# Side-Chain Chemistry at an Antibody Interface with Lysozyme

The site on *Serratia quinivorans* lysozyme posed a problem of mixed chemistry. Its largely helical surface placed nonpolar side chains among carboxylates and amides, so a binder had to cover hydrophobic patches without stranding the polar groups beside them.

Target sequence: MKYYLSPEGGEFIQQWEGCKLSSYLDTGDVWTVGYGHTEGVYPGMTISQEDATALLMEDVFPAESAVNQYVSVEINQHQVDALISFVFNVGVSAFKKSTLLKLLNQGDYLRAADELLRWCYDNGTKIQGLANRREAERALFLS

Starting antibody Fv: VH: EVQLVESGGGLVQPGGSLRLSCAASGFTFSEYYMTWVRQAPGKGLEWVSVIDLEGSADYADSVKGRFTISRHNSKNTLFLQMNSLRAEDTAVYYCARGGYAGALSVWGQGTTVTVSS VL: DIQMTQSPSSLSASVGDRVTITCRASQSVITRLNWYQQKPGKAPKLLIFAANILKTGAPSRFSGSGSGTDFTLTISSLQPEDFATYYCQQSYSFSPSTFGQGTKLEIK

Predicted starting complex, target first:
Amino acid sequence: MKYYLSPEGGEFIQQWEGCKLSSYLDTGDVWTVGYGHTEGVYPGMTISQEDATALLMEDVFPAESAVNQYVSVEINQHQVDALISFVFNVGVSAFKKSTLLKLLNQGDYLRAADELLRWCYDNGTKIQGLANRREAERALFLS
Amino acid sequence: EVQLVESGGGLVQPGGSLRLSCAASGFTFSEYYMTWVRQAPGKGLEWVSVIDLEGSADYADSVKGRFTISRHNSKNTLFLQMNSLRAEDTAVYYCARGGYAGALSVWGQGTTVTVSS
Amino acid sequence: DIQMTQSPSSLSASVGDRVTITCRASQSVITRLNWYQQKPGKAPKLLIFAANILKTGAPSRFSGSGSGTDFTLTISSLQPEDFATYYCQQSYSFSPSTFGQGTKLEIK
């Protein structure tokens, strides 16, 4: 793979995902721990901060892999980190079908960056936390 | 629970064919590259093949032209078609899920292939 | 191809011992080096990835170190369940990705 999440990109994702070291049920009734990790999580599970960080690195891999697979233009490290954060949050399927990816692959970096701002809805309702995250991701992408 | 379960191994004569299957569950199969690794009796691990998210593949030189890796994402299944089998292909075959740093994060239990006259 | 050489090929040790296994790559793999544990009759299990990151659920007595060409797996205090074969794997190149030959750790 050509593109890897940087340490700074990892910290960026941690900032937005929040971390819990004891398992809990998320809003979809899925057992969750760390930075949103669900694979193999059970009630009463506890993990260390080091475990939470390791799980995040494992869990971002599909997003990292998708950026490598589907981006066909040259991107710098800030753009890599921003895209991985975005794909981690919205999912590989959504990224693959996005106007963002189409514009990016045409070399239209500025319009692709602006497409991030559209991804701030949950079931038709604008979520300010997502909007704030998209703005931060756009700023990172353009920096 | 994340699981990989291999099947399709057996006894076959040199020059014969087998198709191995790997059933995946507990994760979004289409988002991961998948790998076959084999282990001959009493020997170490040997990487065999890898397939990316869209079906592009690469192979070890020892199997190139004889083996074909494929995937059916909607059925969560990985395959290895093995043709023109040789005695040196005798091994336990594992499917494994690719992960961060190219590590093989999840392994199946393996299926045994024996190529013998 | 990137050749991976493990040392030693086999090792006898007692419960409580500190054990060190080394892996050397024929060229730099940066930190794309992973360690697996395999018990007889079982599939390998990922133990350490990216040279020094412990797989969640693996015992904290395991640690990894190194970068470039020289890597080390350390068991700080050997337990009965640690008797197994250990493999390193480079994942810098997938044409092919290569494993070390293994280190068999036996009870003394």

All structures and binding effects described here were computed rather than measured. Binder residues are marked HC (heavy chain) or LC (light chain), unmarked residues belong to the target, and numbering is sequential along each chain. Each mutant was compared with the parent, the best design up to that point.

## 1. CDR-H3 and CDR-L2

Versus the parent, the HC Tyr100→Val, LC Leu54→Tyr mutant was predicted to bind far more weakly. No reliable complex emerged. HC Tyr100 had lain against Met57 and Phe61, whereas LC Leu54 only grazed Ala54, so losing the aromatic ring was the likelier cause.

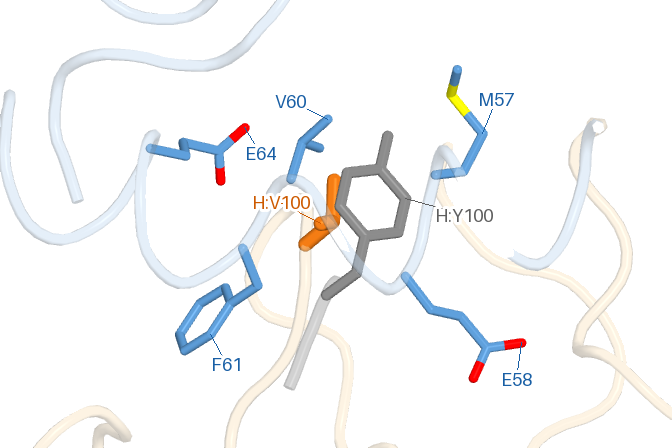
HC Tyr100→Val near Met57 and Phe61, with the old side chain gray, the new one orange and target residues blue. Dashes in these pictures mark polar contacts in a single prediction; some don't hold up in repeat predictions, and the text doesn't count them.

## 2. CDR-H2 and CDR-L2

The HC Ser56→Asp, LC Ile53→Leu mutant, set against the parent, was a weaker binder in the model. Neither residue at HC 56 held a steady contact. LC Leu53 kept isoleucine's contact with Met57 but ceded Ala54 to LC Phe49, suggesting that branching mattered on this nonpolar patch.

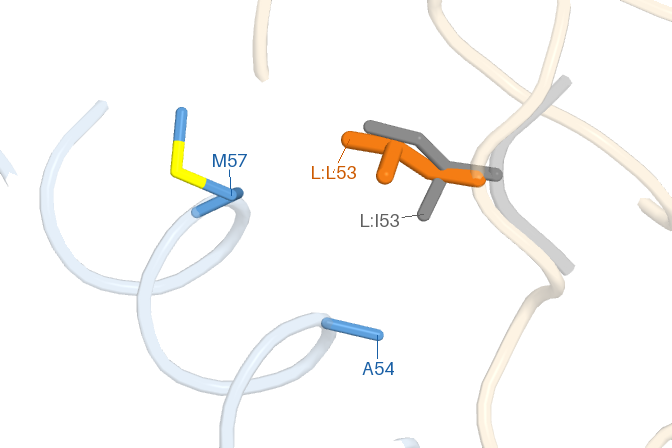
LC Ile53→Leu with Ala54 and Met57.

## 3. CDR-H2 and CDR-L3

The HC Asp52→Trp, LC Tyr92→Val mutant was expected to associate far less readily than the parent. Its placement was uncertain. HC Asp52 had hydrogen-bonded to Gln69, a role poorly suited to a bulky indole, while LC Tyr92 had made no lasting contact.

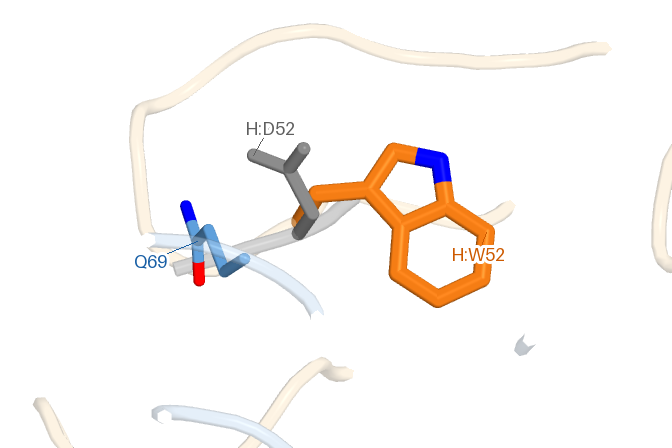
HC Asp52→Trp with Gln69.

## 4. CDR-H1 and CDR-H2

For HC Glu31→Asp with HC Leu53→Ile, the computed verdict was much worse. The shorter aspartate retained Pro62 but no longer reached Val92. Isoleucine preserved the packing on Gln69 and Tyr70, while HC Tyr100 lost Phe61. Even these conservative changes apparently disturbed the fit.

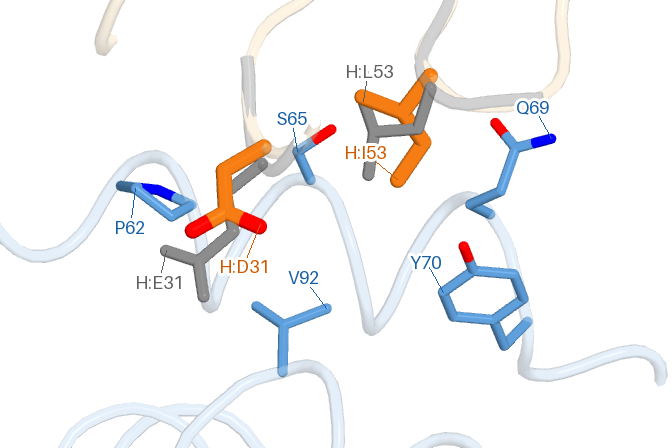
HC Leu53→Ile and HC Glu31→Asp with Pro62, Gln69, Tyr70 and Val92.

## 5. CDR-H2 and CDR-L1

With HC Glu54→Pro and LC Arg32→Pro installed, predicted binding was about unchanged, and the parent was retained. HC Glu54 had packed on Gln69 and Tyr70, hydrogen-bonded to Tyr70 and formed a salt bridge with Lys96; proline merely brushed Gln69. LC Pro32 gave up Tyr4, HC Glu31 lost Val92 and HC Tyr100 lost Phe61, although LC Phe49 gained Ala54. The contacts did not explain this tolerance.

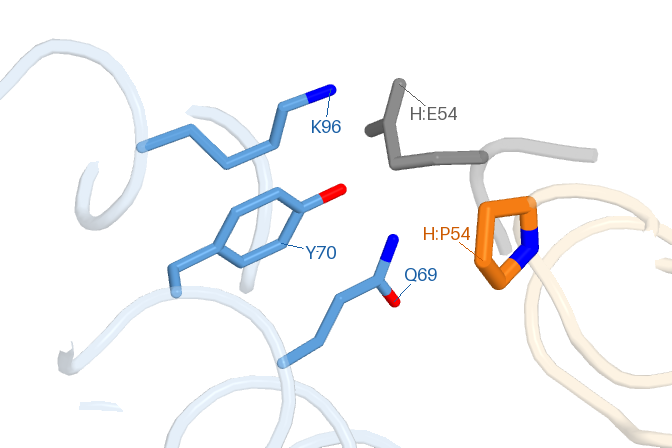
HC Glu54→Pro with Gln69, Tyr70 and Lys96.

## 6. CDR-H1 and CDR-H3

Relative to the parent, the HC Glu31→Leu, HC Ala103→Gly mutant was probably a far weaker binder. It could not be placed with confidence. HC Ala103 had made no steady contact, which cast suspicion on HC 31, where branched leucine may have fitted Pro62 and Val92 less well than glutamate.

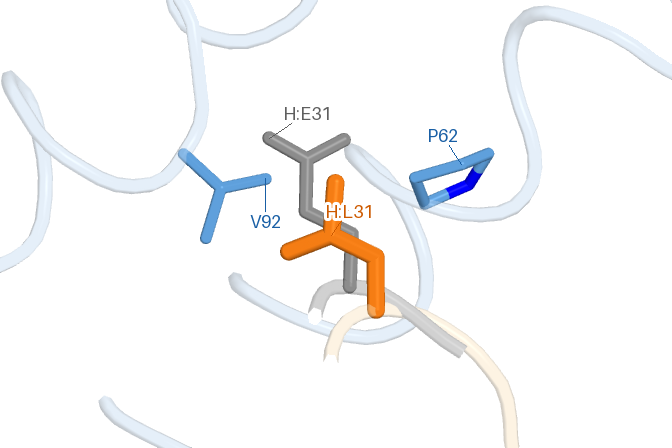
HC Glu31→Leu near Pro62 and Val92.

## 7. CDR-H3 and CDR-L2

The HC Gly98→Asn, LC Lys55→His mutant, compared with the parent, was a much poorer binder by prediction. Histidine, usually neutral, replaced lysine's salt bridge to Glu58 with a hydrogen bond. Asparagine packed against Phe61, which glycine had scarcely touched. HC Tyr100 lost that ring and hydrogen-bonded to the Leu5 backbone, HC Tyr33 gained Met1 and Ser65, and LC Thr56 lost Asp51. Lost charge pairing or crowding could have been responsible.

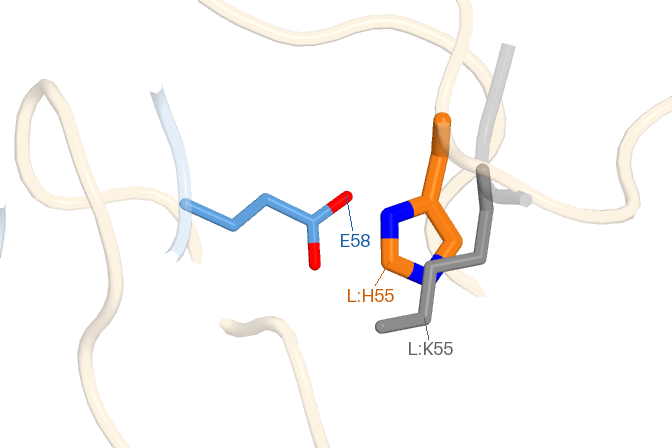
LC Lys55→His with Glu58.

## 8. Light-chain framework and CDR-L2

The LC Phe49→Leu, LC Ile53→Phe mutant was modelled as associating far less readily, with no dependable binding geometry. Framework LC Phe49 had rested on Glu58, and LC Ile53 on Ala54 and Met57. Exchanging aromatic and aliphatic shapes conserved hydrophobicity but presumably spoiled the packing.

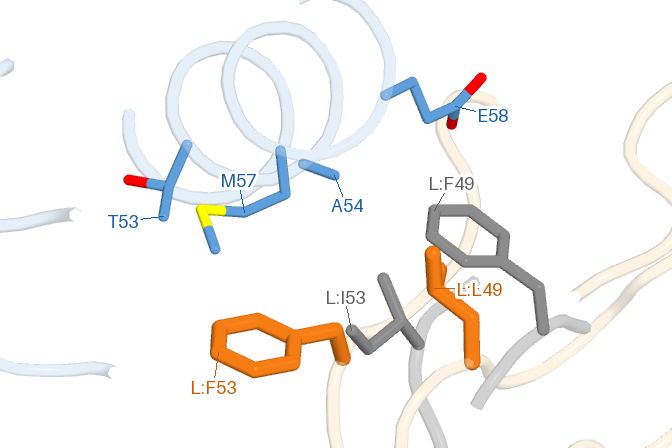
LC Ile53→Phe and LC Phe49→Leu near Ala54, Met57 and Glu58.

## 9. Two positions in CDR-H3

HC Gly98→Pro with HC Tyr100→Leu drew a much worse prediction than the parent. The complex was poorly defined. Leucine, like valine earlier, lacked tyrosine's broad face for Met57 and Phe61, and proline may have distorted the loop beside Phe61.

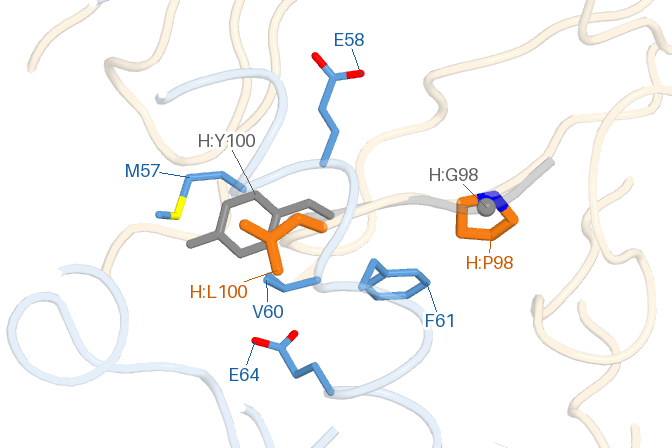
HC Tyr100→Leu and HC Gly98→Pro near Met57 and Phe61.

## 10. CDR-H2 and light-chain framework

Carrying HC Leu53→Phe and LC Phe49→His, the binder was expected to be far inferior. No convincing arrangement was found. Phenylalanine may have been too large where leucine met Gln69 and Tyr70, and histidine offered Glu58 a smaller, more polar ring.

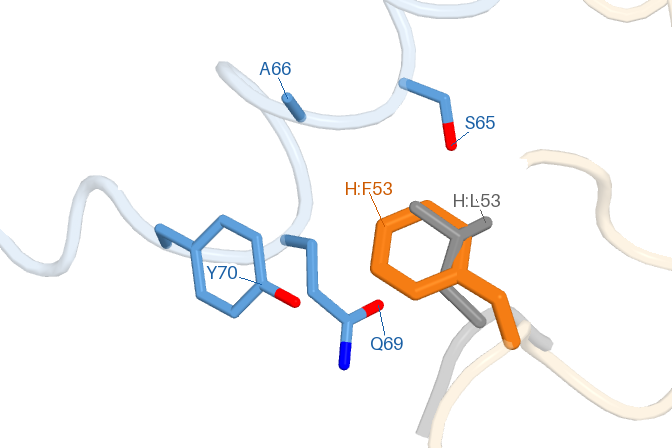
HC Leu53→Phe near Ser65, Gln69 and Tyr70.

## 11. CDR-H2 and CDR-L3

Versus the parent, the HC Asp58→Lys, LC Ser93→Leu mutant was predicted to bind more strongly. LC Leu93 packed on Met1 and Phe61, where serine had made no steady contact, plausibly burying more nonpolar surface. HC 58 remained without a stable partner, although its charge reversal might have suited the acidic site. Both mutations passed into the new parent.

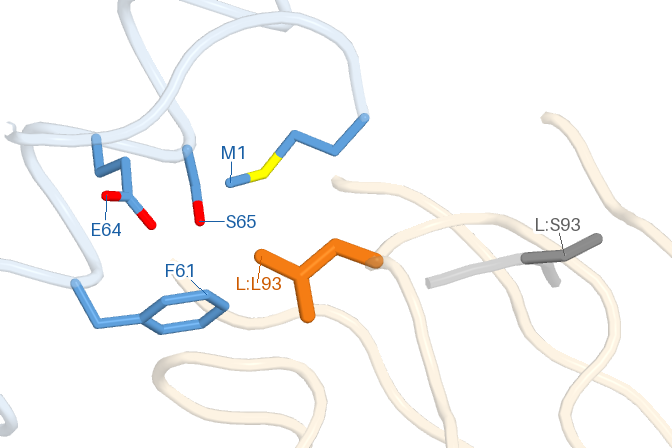
LC Ser93→Leu with Met1 and Phe61, the old binder superimposed on the new pose.

## 12. CDR-H2 and CDR-H3

The HC Glu54→Val, HC Arg97→Ser mutant, set against this parent, was computed to be a much weaker binder. Its position was unresolved. The mutations removed the charges that had paired with Lys96 and Glu39, respectively. Because proline had been tolerated at HC 54, losing the arginine seemed more damaging, although neither change was tested alone.

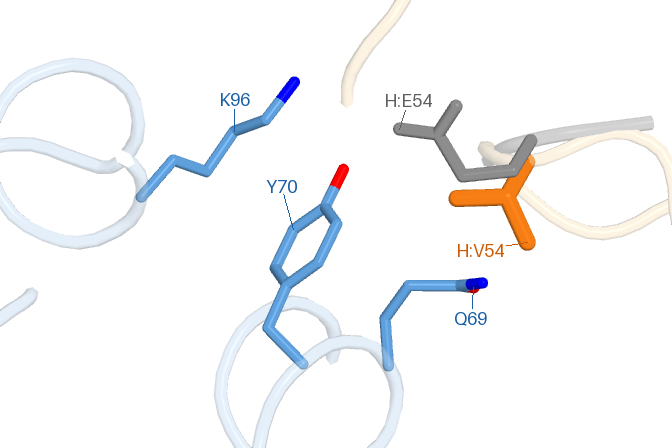
HC Glu54→Val near Gln69, Tyr70 and Lys96, superimposed on the parent's pose.

## 13. CDR-H3 and CDR-L3

The HC Gly98→Ala, LC Leu93→Asp mutant was expected to associate far less readily. Aspartate, ill suited to nonpolar partners, abandoned leucine's contacts with Met1 and Phe61. Alanine pressed on Phe61, while HC Tyr33 gained Met1 and HC Tyr100 bonded to the Leu5 backbone. Both shifts had also accompanied asparagine at HC 98, suggesting that a side chain there altered the fit.

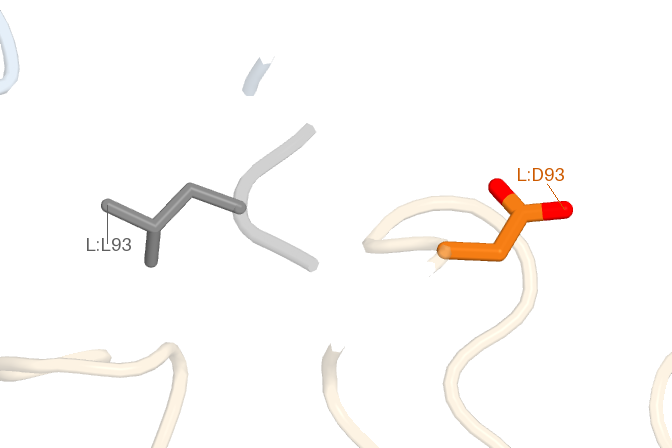
LC Leu93→Asp, with no target residue near enough to draw.

## 14. CDR-H1 and CDR-H3

For HC Glu31→Asn with HC Gly99→Asp, the computed verdict was much worse. No trustworthy complex resulted. Asparagine lacked the length and charge of the glutamate that had initially met Pro62 and Val92, and aspartate introduced a carboxylate where glycine had skimmed Phe61.

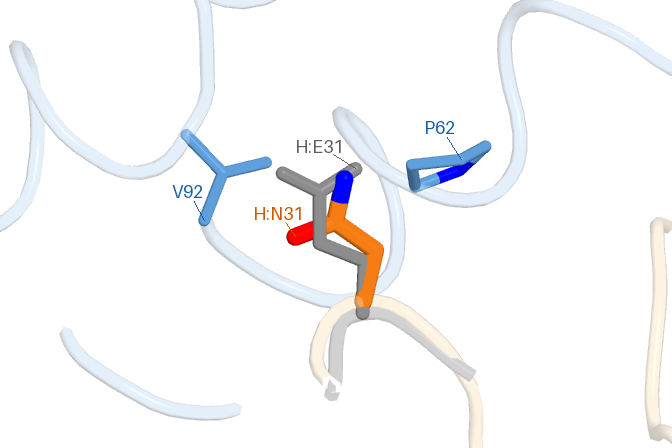
HC Glu31→Asn near Pro62 and Val92.

## 15. CDR-H3 and CDR-L2

With HC Ala103→Gly and LC Thr56→Arg installed, the binder was predicted to be superior, and both mutations were kept. Arginine retained threonine's packing on Asp51 and Leu55; its charge may have complemented nearby carboxylates, although no salt bridge appeared. HC 103 still made no steady contact. Elsewhere, HC Asp52 packed on Gln69, the HC Leu53 backbone hydrogen-bonded to that residue, and LC Phe49 gained Met57. The glycine's acceptance here strengthened the case against HC Leu31 in mutant 6.

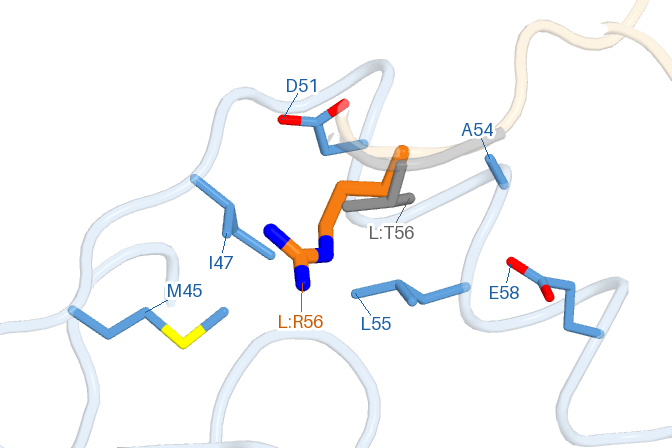
LC Thr56→Arg with Asp51, Leu55 and Glu58.

## The final design and the requirements of the site

The best design combined HC Asp58→Lys, HC Ala103→Gly, LC Ser93→Leu and LC Thr56→Arg. It was predicted to bind far better than the starting Fv, through a confidently modelled interface.

Final sequence: VH: EVQLVESGGGLVQPGGSLRLSCAASGFTFSEYYMTWVRQAPGKGLEWVSVIDLEGSAKYADSVKGRFTISRHNSKNTLFLQMNSLRAEDTAVYYCARGGYAGGLSVWGQGTTVTVSS VL: DIQMTQSPSSLSASVGDRVTITCRASQSVITRLNWYQQKPGKAPKLLIFAANILKRGAPSRFSGSGSGTDFTLTISSLQPEDFATYYCQQSYLFSPSTFGQGTKLEIK

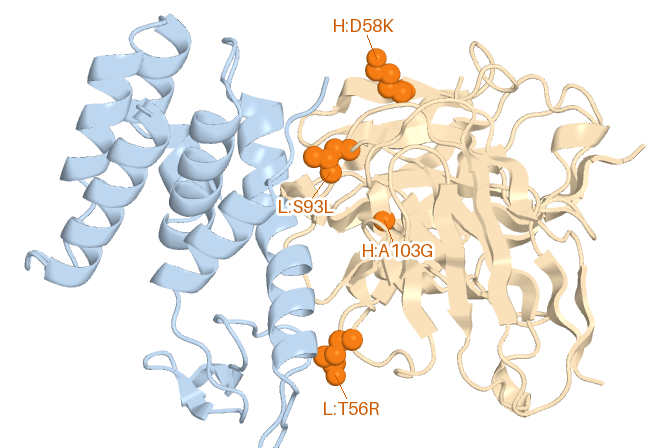
The final complex, with the target pale blue, the binder pale orange and the mutated side chains as orange spheres.

Since mutations came in pairs, individual preferences remained inferences. The predictions favored closely fitted nonpolar packing: HC Tyr32, HC Tyr33 and LC Leu93 on Phe61, and HC Tyr100, LC Phe49 and LC Ile53 around Met57. They also favored positive side chains facing the acids, with HC Arg97 at Glu39, LC Lys55 at Glu58 and LC Arg56 near Asp51. Gln69 was well served by HC Asp52 and HC Leu53, and Val92 by the long HC Glu31, whereas the salt bridge from HC Glu54 to Lys96 appeared dispensable in one mutant.

The predictions argued against side chains at HC 98, carboxylates at HC 99 or LC 93, aliphatic replacements for HC Tyr100 and bulky rings at HC 52 or 53. Even swaps between similar side chains were disfavored, suggesting that this site demanded the right shape as well as the right chemistry.